The surface this binder covered on the Hpt domain protein from Aeoliella was formed by helices. It combined a stretch of leucines and a tyrosine with small serines and a scattering of acidic and basic side chains. The binder was a 72-residue helical minibinder.

Target sequence: MSPQSVPATLRRSELGKLVDLFVSELPLRLSVIEQLVSANDRESLCRAAHQLKSSAGSYGFGDLCLYAGRVEALCRSSQTSQELLLEAVDELLDQAHRVAA

Starting design: QRFEDLSPEEQERLVAEMLEELKREFAEAGPAAAAAVSDEDFRDLAEDRVDFMGRDLPGENVLERFREIVSA

In silico complex, binder last:
Amino acid sequence: MSPQSVPATLRRSELGKLVDLFVSELPLRLSVIEQLVSANDRESLCRAAHQLKSSAGSYGFGDLCLYAGRVEALCRSSQTSQELLLEAVDELLDQAHRVAA
Amino acid sequence: QRFEDLSPEEQERLVAEMLEELKREFAEAGPAAAAAVSDEDFRDLAEDRVDFMGRDLPGENVLERFREIVSA
Repeated sequence: MSPQSVPATLRRSELGKLVDLFVSELPLRLSVIEQLVSANDRESLCRAAHQLKSSAGSYGFGDLCLYAGRVEALCRSSQTSQELLLEAVDELLDQAHRVAA
Repeated sequence: QRFEDLSPEEQERLVAEMLEELKREFAEAGPAAAAAVSDEDFRDLAEDRVDFMGRDLPGENVLERFREIVSA
């Protein structure tokens, strides 16, 4: 994620510290999501994906927000295969790695 | 006492206080930042923040720790 995704005033303000905190927490949040998809706990996965979507969107991480939203939507559909859900989580992890890099 | 072990009333109080802290931070960042986040989104952020930090901290210490982080 580039610095231009967060306005310059936000980086010089206390919101920049919230963004840094969120980024530092991403590895643990993603590990939880991996555990939930592996356990096929779709109710918990939907809640975790929703929280990640909301946080990423509020802090200006648009791609992360979209990929988390896709996982959330797939969790809600009874038609989603476990294979499709695993693929969506893998794609979310790839996007998150680009943010934490 | 971890957050999950607190009474429902105390949990709601912590979420409400975290929500006000988050609103203050976004308002200080500017009107564009504050306007980008709905009231529902602020509630989601507050619940997430208290839940995530409450895994490792007693519920009463979550607000103190959050204030230290945003003030540093």

All structures and outcomes described here came from computation, and none from experiment.

## Leucine 22

Leu22Thr ranked lower than the starting design, which was the first running best. Leu22, in binder helix 1, had rested against the target's Leu18. Threonine, shorter and more polar, kept no lasting contact, and the binder adopted a different pose. The leucine pairing probably helped to position the helix.

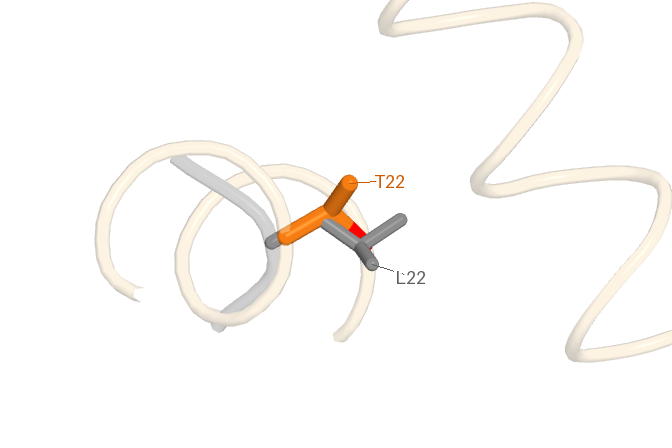
Leu22Thr with the old binder overlaid on the new pose, old side chain gray and new one orange; target residues, blue in these close-ups, are too distant to appear. Each close-up shows one of several predicted models, with close polar atoms joined by dashes; a bond that most other predictions lack is treated as absent in the text.

## Positions 26, 41, 48 and 52

Phe26Thr/Asp41Gln/Asp48Lys/Phe52Asp came out far behind in the prediction, with no reliable pose. Binder Phe26 had lain against target Leu15 and Tyr59, and binder Phe52 against target Glu25, Leu28 and Arg29. Binder Asp48 had formed a salt bridge with that arginine, while Asp41 only grazed target Ser58. Removing aromatic rings and reversing a paired charge could each have been costly, but their effects could not be separated.

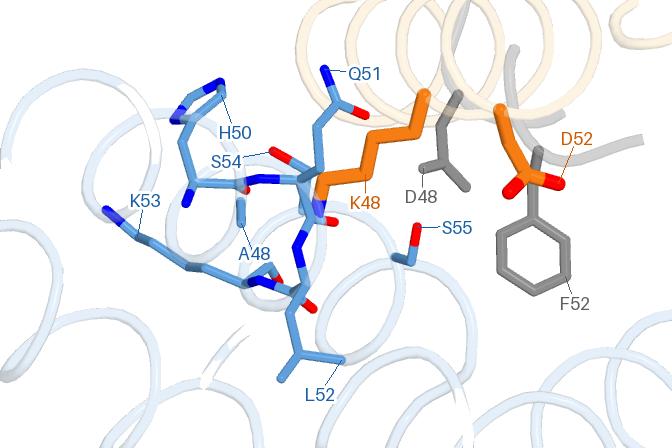
Phe52Asp and Asp48Lys overlaid on the earlier pose, near target His50, Gln51, Ser54 and Ser55.

## Positions 25, 29, 55 and 70

Glu25Met/Ala29Thr/Arg55His/Val70Ala was strongly disfavored by the calculation. Binder Glu25 and Val70 had both touched target Leu18, binder Ala29 had sat against target Leu15, and binder Arg55 had brushed target Leu28. The variant could not be placed with confidence. Crowding at 29 or lost packing at 70 might have contributed, though neither was tested alone.

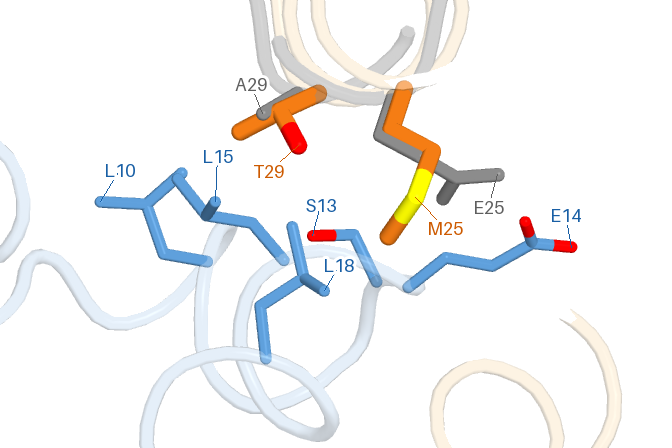
Ala29Thr and Glu25Met overlaid on the earlier pose, beside target Glu14, Leu15 and Leu18.

## Serine 71

Ser71Leu ranked far lower and left the pose uncertain. This serine, at the end of binder helix 4, had made only glancing contact with target Lys17. So faint a contact did not explain so large a loss.

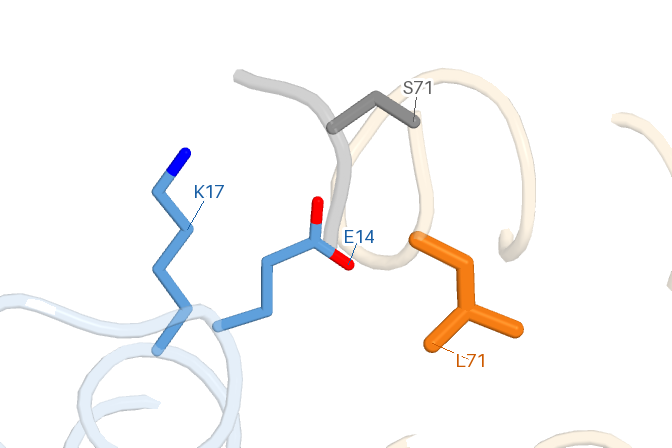
Ser71Leu overlaid on the earlier pose, with target Glu14 and Lys17.

## Arginine 49

Arg49Ile was predicted to diminish binding sharply. From binder helix 3, Arg49 had leaned on target Leu21 and formed a salt bridge with target Glu25, despite the like charge of target Arg29 nearby. With isolinear reach replaced by a short, branched, nonpolar side chain, no dependable pose emerged. Isoleucine may have been a poor match for this partly charged patch.

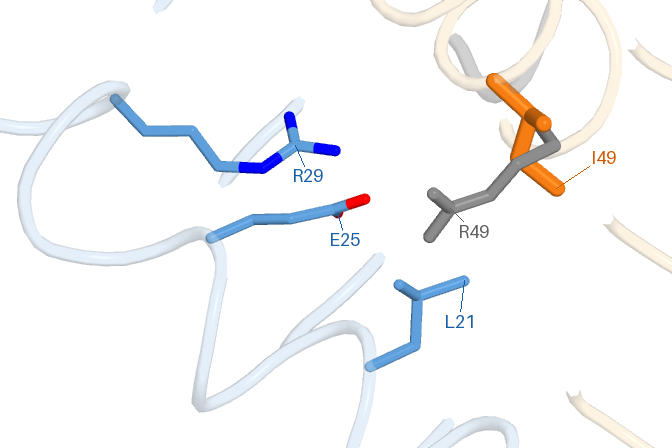
Arg49Ile overlaid on the earlier pose, facing target Leu21, Glu25 and Arg29.

## Positions 26, 49, 70 and 72

Phe26Leu/Arg49His/Val70Ile/Ala72Arg also fell far behind in the prediction, without a trustworthy pose. The edits altered binder residues that had met target Leu15 and Tyr59 (Phe26), Leu21 and Glu25 (Arg49), Leu18 (Val70) and Lys17 (Ala72). Two swaps were conservative, but with so much changing together, none could be singled out.

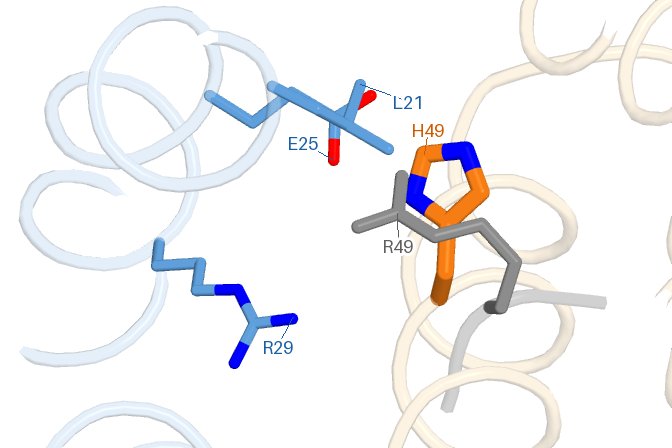
Arg49His with target Leu21, Glu25 and Arg29.

## Leucine 45

Leu45Gln ranked below the running best. Leu45, in binder helix 3, had nestled against target Ser55, Ser58 and Tyr59. Glutamine still touched Tyr59 and hydrogen-bonded to it and to Ser58, but the pose shifted. Binder Glu25 lost target Leu18, binder Val37 lost target Ser58, and binder Ala72 lost its backbone hydrogen bond to target Lys17. The new polar contacts apparently did not repay those losses.

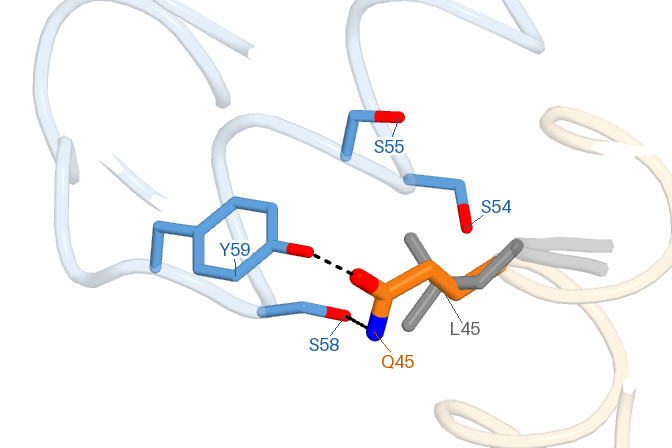
Leu45Gln among target Ser54, Ser55, Ser58 and Tyr59.

## Alanine 72

Ala72Trp was disfavored by the calculation. The binder's last residue had made a backbone hydrogen bond to target Lys17. Tryptophan instead lay against target Met1 and Pro7, in a different pose. Its large ring may have drawn the binder toward a less favorable arrangement.

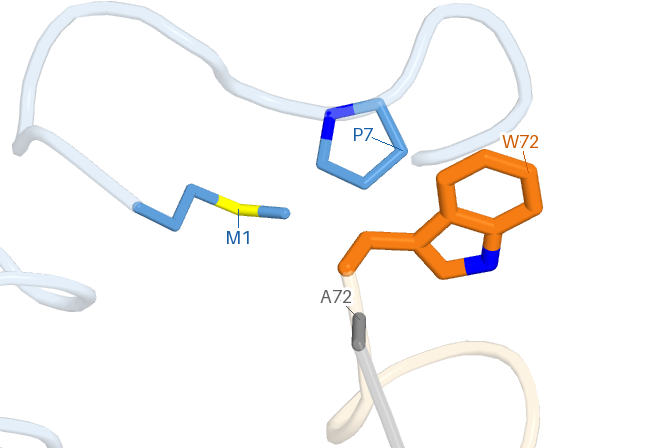
Ala72Trp with the old binder overlaid on the new pose, beside target Met1 and Pro7.

## Aspartate 48

With Asp48Trp, the design ranked much lower and had no convincing pose. Asp48, in binder helix 3, had paired with target Arg29 and touched target Gln51. Tryptophan removed the negative charge and added considerable bulk. This spot probably suited a small acid, which would also fit the earlier variant containing lysine here.

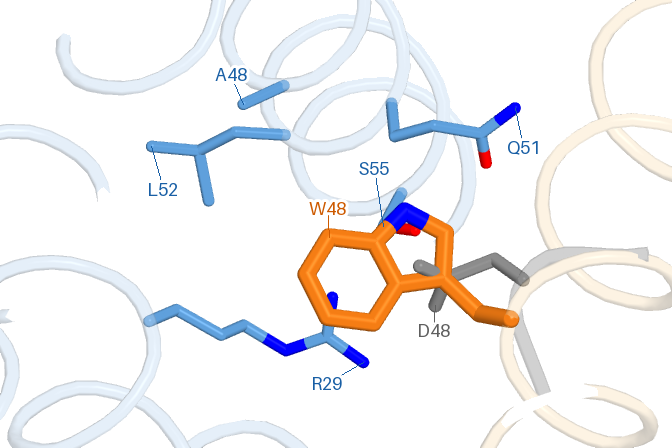
Asp48Trp overlaid on the earlier pose, near target Arg29, Gln51 and Ser55.

## Phenylalanine 66

Phe66Val came out far behind in the prediction, and its placement was unresolved. Phe66, in binder helix 4, had pressed against target Leu18. Valine is also hydrophobic but much smaller, so it may have left a gap at the interface or within the binder itself.

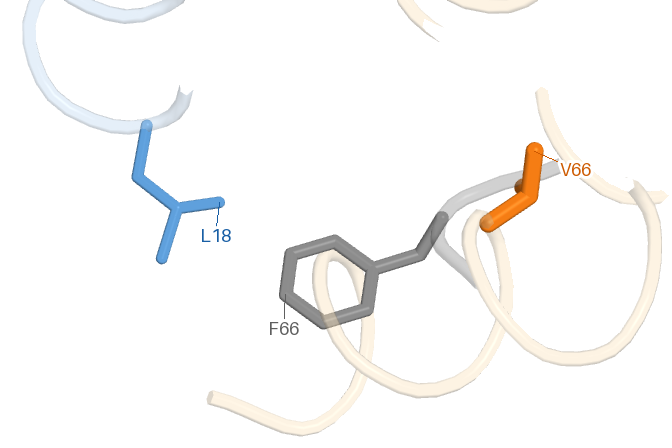
Phe66Val with target Leu18.

## Aspartate 41

The calculation heavily disfavored Asp41Leu, yielding no reliable pose. Asp41, early in binder helix 3, had scarcely reached target Ser58. Leucine would offer no hydrogen bonds to that polar neighbor, but the contacts did not account for the size of the drop.

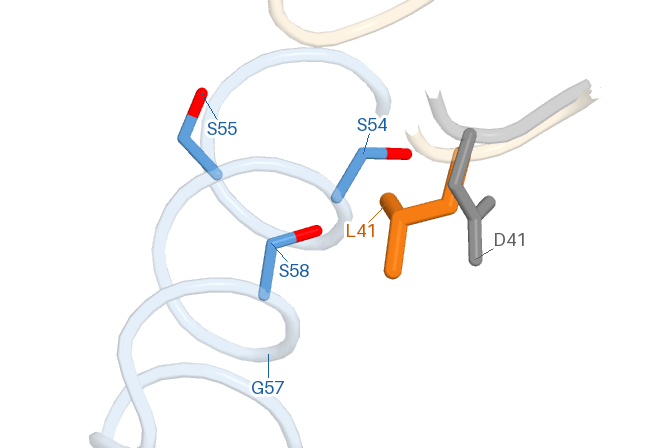
Asp41Leu overlaid on the earlier pose, near target Ser54, Ser55, Gly57 and Ser58.

## Position 45 again

Leu45Met ranked far lower, with the binder's position left in doubt. Methionine kept the nonpolar character of the leucine that had met target Ser55, Ser58 and Tyr59. Since both methionine and glutamine fared worse, leucine's compact, branched shape seemed to matter more than hydrophobicity alone.

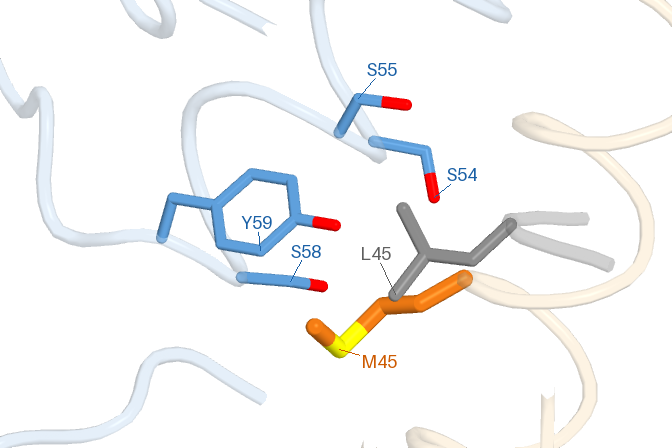
Leu45Met among target Ser54, Ser55, Ser58 and Tyr59.

## Phenylalanine 52

Phe52Met came out ahead in the prediction and became the running best. In binder helix 3, the ring had touched target Glu25, Leu28 and Arg29. Methionine gave up Leu28 but kept the others. A flexible chain may have fitted better along these long, charged side chains, although the contacts alone did not explain the gain.

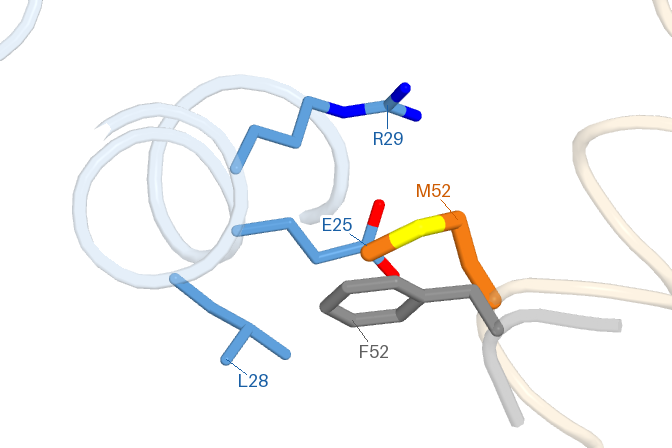
Phe52Met with target Glu25, Leu28 and Arg29.

## Glutamate 25

Glu25Ile, added to the Met52 design, was predicted to boost binding greatly and was carried forward. The glutamate in binder helix 1 had touched target Leu18, and in the starting design it had also sat near the like-charged target Glu14. Isoleucine made new contacts with Glu14 and Leu15. Binder Arg24 gained a salt bridge to Glu14, and binder Val70 also reached that residue.

Trading an acid for a nonpolar side chain probably improved packing and eased repulsion. Methionine here had been part of a much weaker variant, but other edits had obscured its effect.

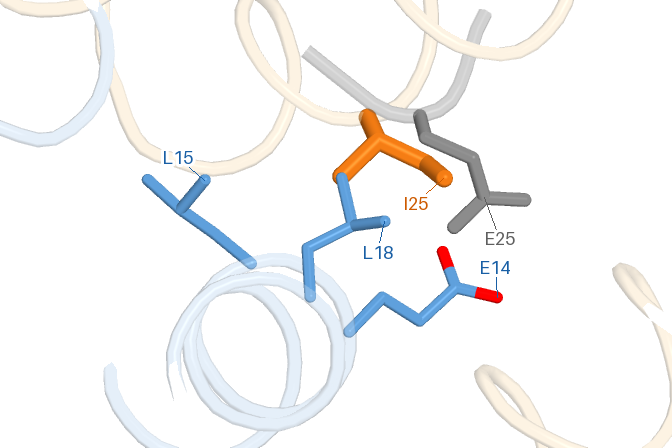
Glu25Ile against target Glu14, Leu15 and Leu18.

## Positions 4, 28, 59 and 72

Glu4Pro/Glu28Asn/Gly59Ala/Ala72Ser ranked higher than the Ile25/Met52 design and replaced it as the running best. Glu28, in binder helix 1, had been close to the like charge of target Glu14. Neutral asparagine instead rested against target Arg11, with a backbone hydrogen bond between them. Binder Ser72 only skimmed target Lys17, losing alanine's backbone hydrogen bond.

Binder positions 4, in a loop, and 59, in helix 4, had no lasting target contact before or after. Removing another acid near Glu14 was a plausible benefit, but the gain belonged to the whole set.

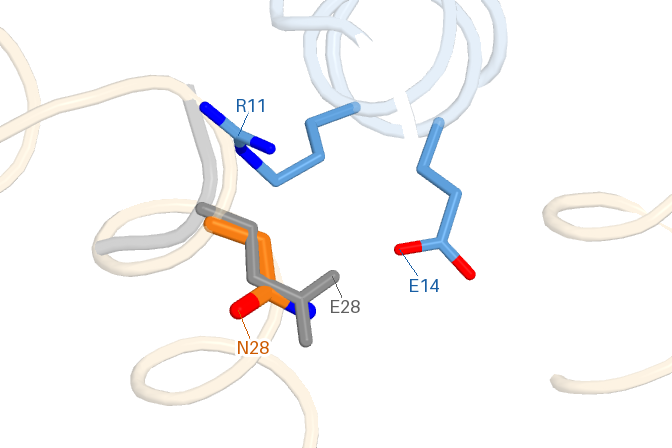
Glu28Asn with target Arg11 and Glu14.

## Position 49 again

Arg49Asn ranked about level with the running best and was not kept. Asparagine gave up the salt bridge to target Glu25 and only brushed target Leu18, Leu21 and Tyr59. Binder Arg55 now paired with Glu25, while binder Asp41 hydrogen-bonded to target Ser54, and binder Asp44 made a backbone hydrogen bond with target Gln51. Against that, binder Asn28, Met52 and Ile69 lost packing on target Arg11, Arg29 and Leu21, respectively.

These changes seemed to cancel, so Arg49's salt bridge was apparently replaceable in this design. Isoleucine had fared far worse, though it was both nonpolar and tested on a different background.

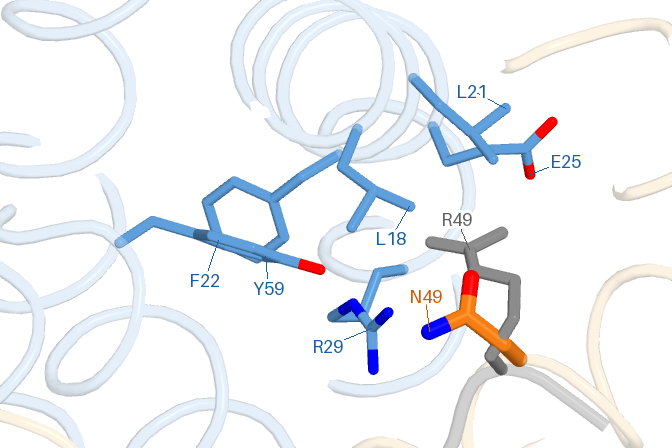
Arg49Asn with target Leu18, Leu21, Phe22, Glu25, Arg29 and Tyr59.

## The design as a whole

The best design carried Glu4Pro/Glu25Ile/Glu28Asn/Phe52Met/Gly59Ala/Ala72Ser. It ranked far above the start, with a confidently predicted interface.

Final design: QRFPDLSPEEQERLVAEMLEELKRIFANAGPAAAAAVSDEDFRDLAEDRVDMMGRDLPAENVLERFREIVSS

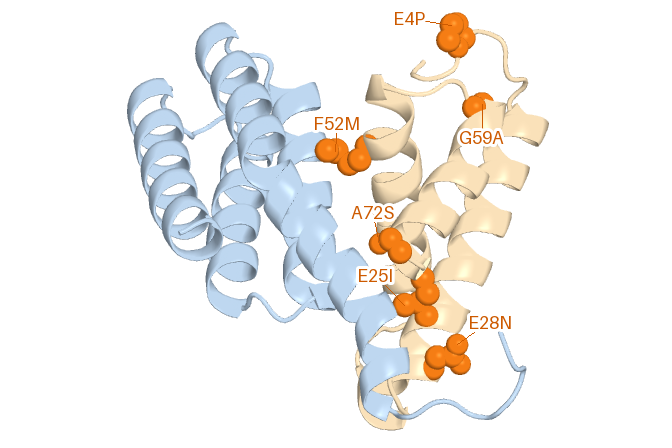
The final complex, with the target pale blue, the binder pale orange and the side chains that differ from the start as orange spheres.

## What this target wants

The predictions favored nonpolar cover for target Leu15, Leu18 and Leu21, supplied by binder Leu22, Ile25, Phe26, Ala29, Phe66, Ile69 and Val70. Shrinking the side chain at binder position 22 or 66 was disfavored. Near target Glu14, the preferred binder had isoleucine at 25, a neutral residue at 28 and Arg24 as a charge partner, which argued against placing acids there.

Along binder helix 3, the calculations favored leucine at 45 against target Ser55, Ser58 and Tyr59, aspartate at 48 opposite target Arg29, and methionine at 52 beside target Glu25 and Arg29. Position 49 accepted arginine or, in the final design, asparagine. The substitutions to avoid on this evidence included isoleucine at 49 and large hydrophobic side chains at binder positions 41, 48, 71 and 72, even where the original residue had hardly touched the target.